Engineer: This site on a bacterial endonuclease mixes exposed aromatic rings with charged side chains, so a binder has to cover greasy surface without burying charges unpaired. How does a helical minibinder manage that?

The target sequence is: MNITSSNTIFLKIYRTLLKTFGPQHWWPGETPFEIMVGAILTQNTNWQNVSTAIERIRAANLMNPRKLLTNYRRLPQLIKTSGFYRMKSKYLHAFLHYYTTKYRGSADEMSQKRTHVLRAELLAIPGIGPETADSILLYALNKRIFVVDNYTRRIFSRHNLIDYNSPYDSIQKTIEQNLPASTNLYNEYHALLVRIGKKYCRKNEPLCSTCPLGAMLLRNR

The starting binder is: MSREDRRDRREDRRDMRRQDRRNGISPGDERPSSLLALQYDLLETSDSPRAQRFRAIFARAPPGLTRAERQRWYTRAFAEAAAQ

Analyst: The binder's first helix lies against target residues Phe84 to Lys90, while its second runs past the target's Trp26, Trp27, Arg195 and Lys198. These structures, like every change in binding we discuss, are computed rather than measured. Each trial makes one replacement in the working design, the best binder so far.

Engineer: What does Asp12Gln do in the binder's first helix?

Analyst: It comes out far behind in the prediction and is dropped. Asp12 rests on the target's Phe84, forms a salt bridge with Arg86, and hydrogen-bonds to the backbone of Tyr85, Arg86 and Met87. That stretch begins a helix, where free backbone NH groups typically welcome a carboxylate. Glutamine is longer and neutral, which may spoil the fit, but its complex is too uncertain to read.

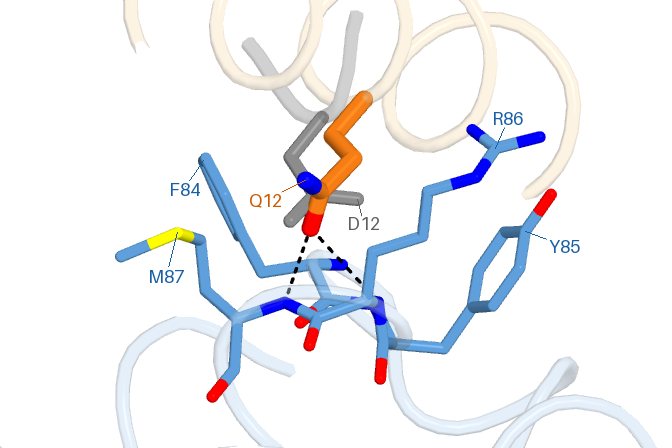
Asp12Gln beside target Phe84, Tyr85, Arg86 and Met87, with the old side chain gray, the new one orange and target residues blue. The close-ups each come from a single predicted structure, whose polar contacts are dashed; the discussion ignores those that don't recur across predictions.

Engineer: And Arg9Asn, one turn earlier?

Analyst: Predicted binding is essentially unchanged, so Arg9 stays. Both side chains lie against the target's Met87, suggesting that this contact needs neither arginine's length nor its charge.

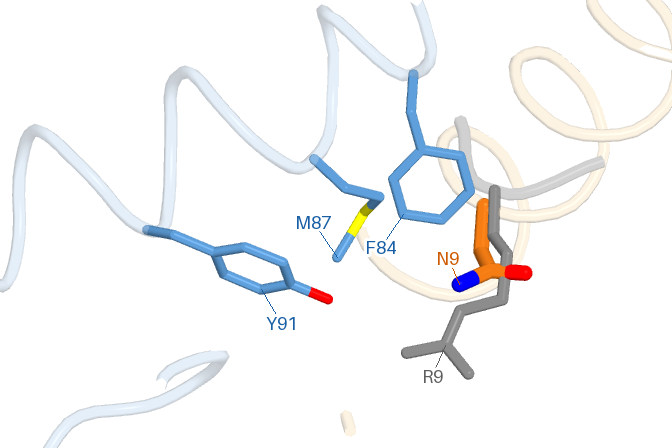
Arg9Asn with target Phe84, Met87 and Tyr91.

Engineer: How does Leu35Met fare in the second helix?

Analyst: The calculation has no real preference, and Leu35 remains. Leucine sits on the target's Pro28, Gly38 and Ala39. Methionine keeps the first two and trades Ala39 for Thr42, so either nonpolar chain seems able to cover this patch.

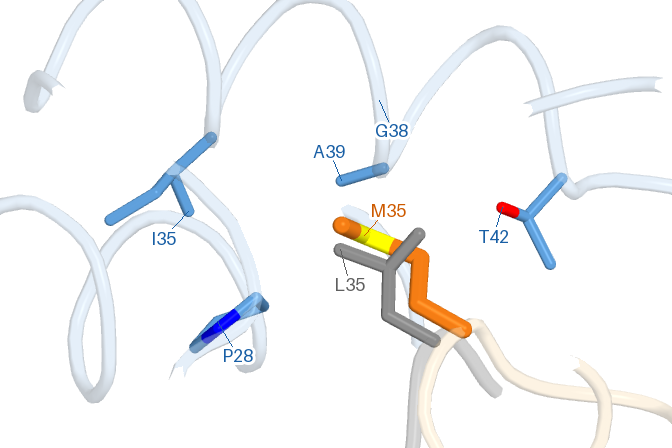
Leu35Met with target Pro28, Gly38, Ala39 and Thr42.

Engineer: What about Arg67Gln, in the fourth helix?

Analyst: It comes out about level and is not adopted. In this model Arg67 only grazes the target's His25, Trp27, Asn184 and Asn187. Glutamine settles against His25, with no evident benefit.

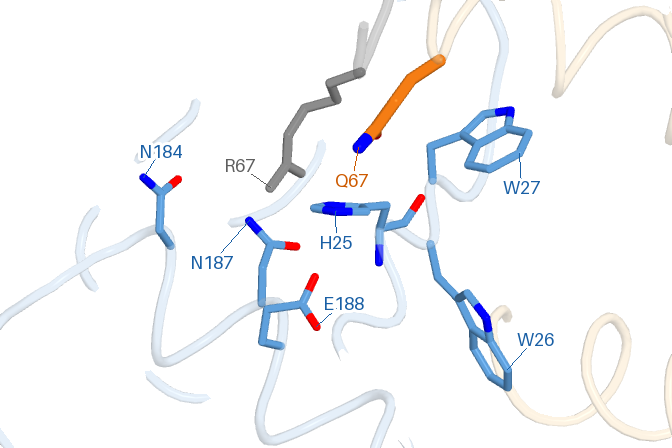
Arg67Gln with target His25, Trp27, Asn184 and Asn187.

Engineer: Back in the first helix, what follows from Asp15Gln?

Analyst: The variant is predicted to bind more weakly, so we keep Asp15. The aspartate forms a salt bridge with the target's Arg86, which a neutral amide cannot do. That loss is a plausible cause, though the variant has no reliable modelled placement to confirm it.

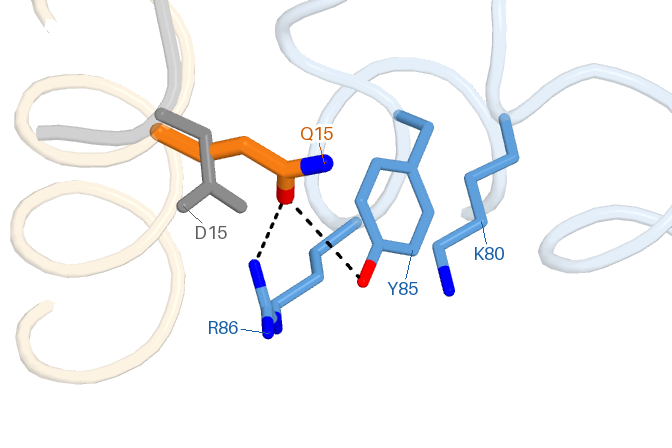
Asp15Gln with target Lys80, Tyr85 and Arg86.

Engineer: Leu36Phe puts a ring on the second helix. What happens?

Analyst: Predicted binding hardly moves, and Leu36 is retained. Leucine nestles among the target's Trp26, Pro28, Tyr139, His190 and Ala191. Phenylalanine holds Trp26 and Ala191 and reaches Val194, but gives up the others. The extra bulk appears to rearrange the packing without improving it.

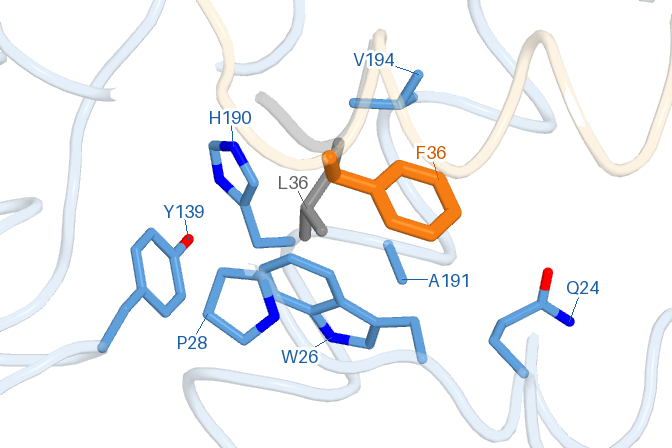
Leu36Phe with target Trp26, Pro28, Tyr139, His190, Ala191 and Val194.

Engineer: And Glu30Asp, in the binder's loop before that helix?

Analyst: It is neither favored nor disfavored, so the glutamate stays. Both acids pair with the target's Arg154 and lean on Lys203. The loop can apparently accommodate the shorter reach.

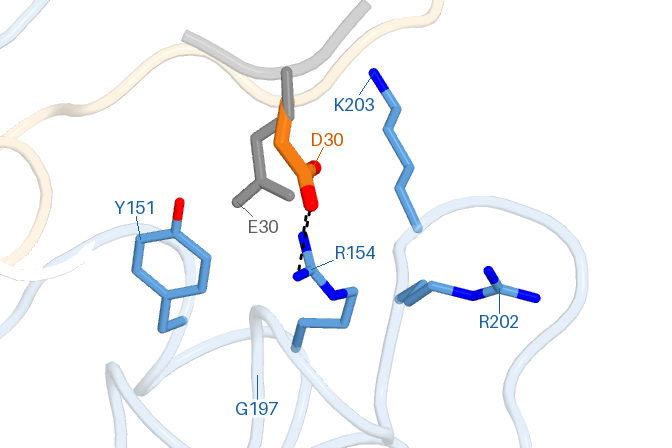
Glu30Asp with target Arg154 and Lys203.

Engineer: What does Tyr40Glu do in the second helix?

Analyst: It comes out far ahead in the prediction and becomes the working design. Tyrosine lies against the target's Trp26, Arg195 and Lys198. Glutamate keeps those contacts and adds salt bridges to both basic residues. The likely explanation is that its methylene groups still provide packing, while its carboxylate answers positive charges that tyrosine could not balance.

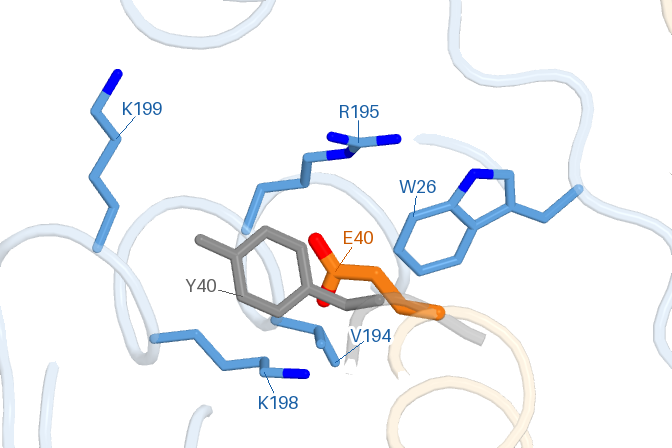
Tyr40Glu with target Trp26, Arg195 and Lys198.

Engineer: With Glu40 in place, how does Arg67Trp compare?

Analyst: The two are about even in the calculation, and Arg67 stays. In the working design, arginine now lies along the target's Trp27, Tyr139, Thr183 and Asn187, with hydrogen bonds that include Asn142, Asn187 and the Leu138 backbone. Tryptophan covers similar ground and keeps the Asn142 and Leu138 bonds. Since glutamine was also tolerated earlier, this position seems undemanding despite its many neighbors.

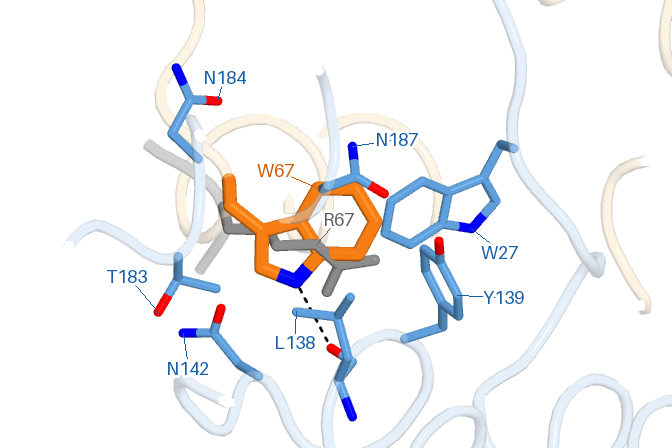
Arg67Trp with target Trp27, Leu138, Tyr139, Asn142, Thr183 and Asn187.

Engineer: Asp12Glu keeps the charge and adds a methylene. What is the result?

Analyst: Predicted binding is reduced, and the replacement is discarded. Glutamate touches the target's Phe84 and Met87 but loses aspartate's backbone hydrogen bonds and its salt bridge to Arg86. The binder's Asp15 also loses its pairing with Arg86. Charge alone seems insufficient here, as the carboxylate must also sit at the right distance.

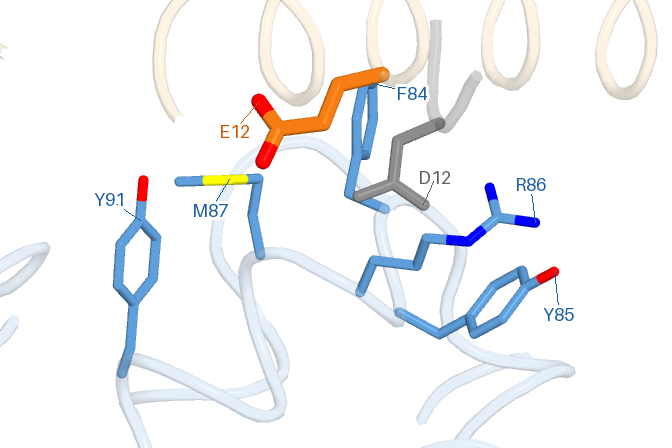
Asp12Glu with target Phe84, Tyr85, Arg86 and Met87.

Engineer: What about its neighbor, with Glu11Leu?

Analyst: That makes no appreciable difference to predicted binding, so Glu11 remains. Leucine still rests on the target's Arg86 but cannot form glutamate's salt bridge. The bridge may be dispensable because the binder's Asp12 and Asp15 already serve that arginine.

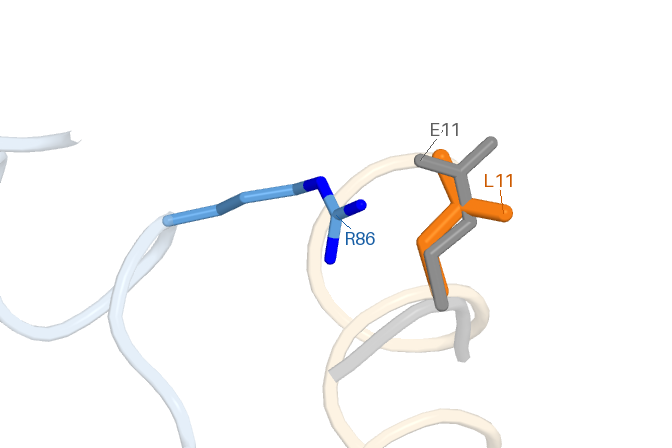
Glu11Leu with target Arg86.

Engineer: How does Gln39Phe turn out in the second helix?

Analyst: It is predicted to bind more tightly and joins Glu40 in the working design. Glutamine contacts the target's Trp27 and Pro28 and hydrogen-bonds to the Trp27 backbone. Phenylalanine gives up that bond but packs against Trp26 as well as Trp27 and Pro28. Covering these rings with a broad nonpolar face probably outweighs the lost bond, although contacts shift elsewhere too.

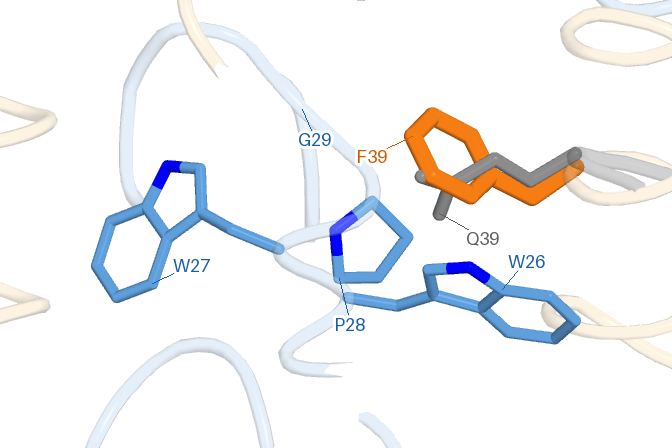
Gln39Phe with target Trp26, Trp27 and Pro28.

Engineer: On that background, what does Glu11Gln do?

Analyst: The prediction is much the same, and Glu11 is kept. Here glutamate simply lies against the target's Arg86, without a salt bridge, and glutamine does likewise. As with leucine, removing this charge appears to cost little.

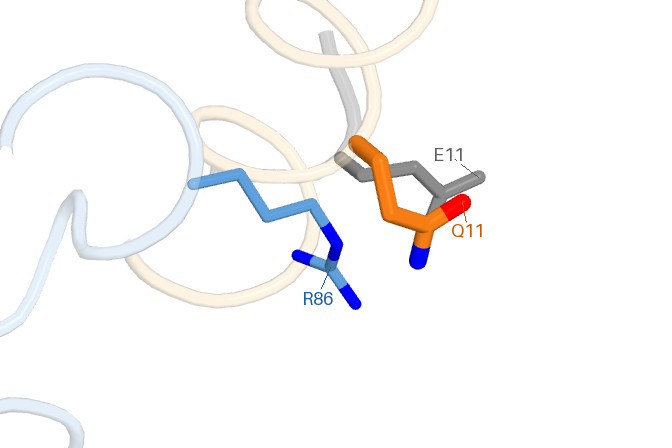
Glu11Gln with target Arg86.

Engineer: And Asp12Gly, which removes a side chain altogether?

Analyst: The calculation disfavors it, so Asp12 stays. Glycine only brushes the target's Phe84, and the backbone hydrogen bonds and Arg86 salt bridge disappear. The binder's Glu11 pairs with Arg86, but Asp15 lets go. Glycine may also loosen the helix, yet the simplest reading of glutamine, glutamate and glycine together is that this spot needs a short acid.

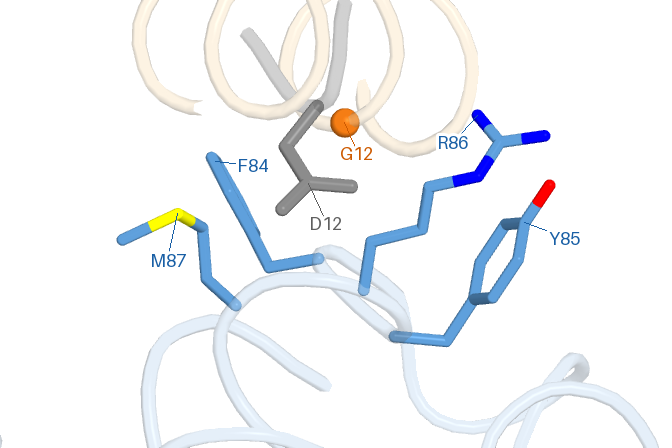
Asp12Gly with target Phe84, Tyr85, Arg86 and Met87.

Engineer: What comes of Gln71Tyr in the fourth helix?

Analyst: It comes out roughly even and is not carried forward. Both residues lean on the target's Trp27. The ring finds no additional partner, so merely placing an aromatic beside a tryptophan does not seem to be enough.

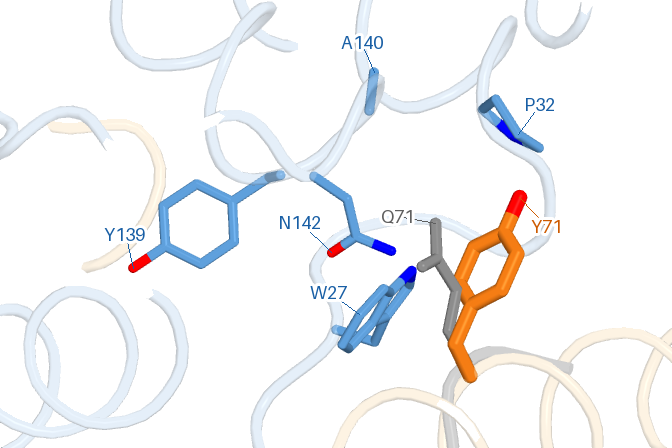
Gln71Tyr with target Trp27, Tyr139 and Asn142.

Engineer: And Ile25Val, in the loop after the first helix?

Analyst: Predicted binding holds steady, and we keep Ile25. Isoleucine scarcely reaches the target's Asn46, and the smaller valine makes no consistent contact. There is probably little to lose at this edge.

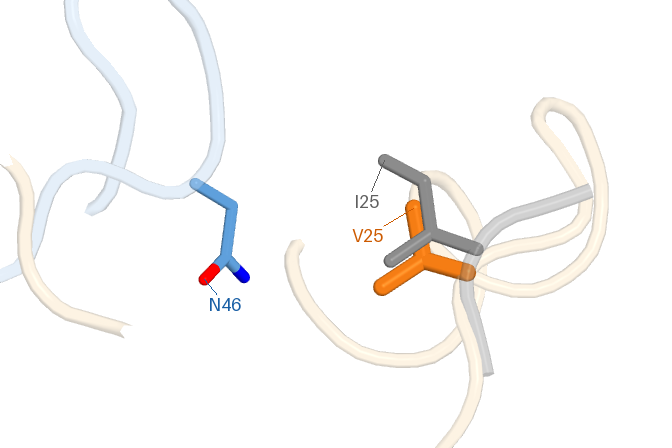
Ile25Val with target Asn46.

Engineer: Glu30Arg reverses a charge in that loop. How does it fare?

Analyst: It comes out about level, leaving the working design as it is. The glutamate's salt bridge with the target's Arg154 is gone. Arginine lies against Asn46 instead, while its backbone hydrogen-bonds to Lys203. These new contacts may compensate, or the original bridge may contribute little.

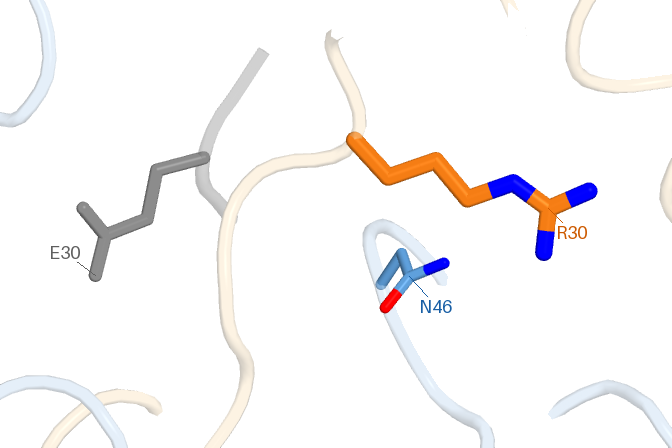
Glu30Arg near target Asn46, with the old binder laid onto the new pose.

Engineer: Which design is best overall?

Analyst: The one carrying Tyr40Glu and Gln39Phe. It comes out far ahead of the start in the prediction, and its interface is modelled with confidence.

Its sequence is: MSREDRRDRREDRRDMRRQDRRNGISPGDERPSSLLALFEDLLETSDSPRAQRFRAIFARAPPGLTRAERQRWYTRAFAEAAAQ

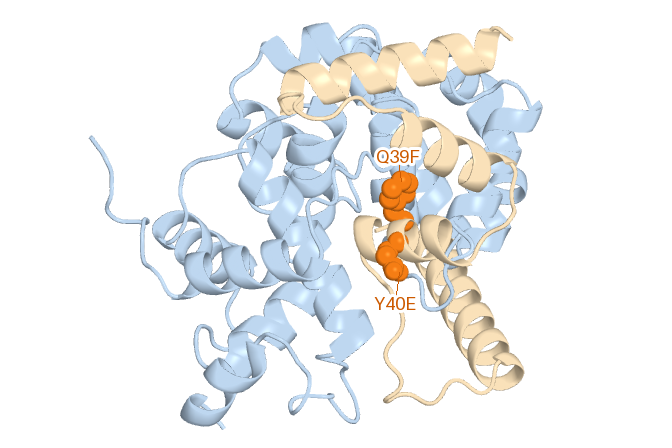
The whole final complex, with the target pale blue, the binder pale orange and the side chains that differ from the start as orange spheres.

Engineer: So what does this target want from a binder?

Analyst: The predictions favor acids on the first helix: aspartate specifically at binder position 12, against the target backbone from Tyr85 to Met87, and Asp15 paired with the target's Arg86. On the second helix, they favor phenylalanine at 39 over the target's Trp26, Trp27 and Pro28, and glutamate at 40 near Arg195 and Lys198, with the Lys198 salt bridge persisting in the final model. Leucines at binder positions 35 and 36 supply nonpolar packing that methionine and phenylalanine, respectively, only match.

Binder positions 9, 11, 25, 30, 67 and 71 tolerate the replacements tried, so a contact in a model need not be an essential one. What the predictions advise against is lengthening or removing the side chain of Asp12, or exchanging either Asp12 or Asp15 for neutral glutamine.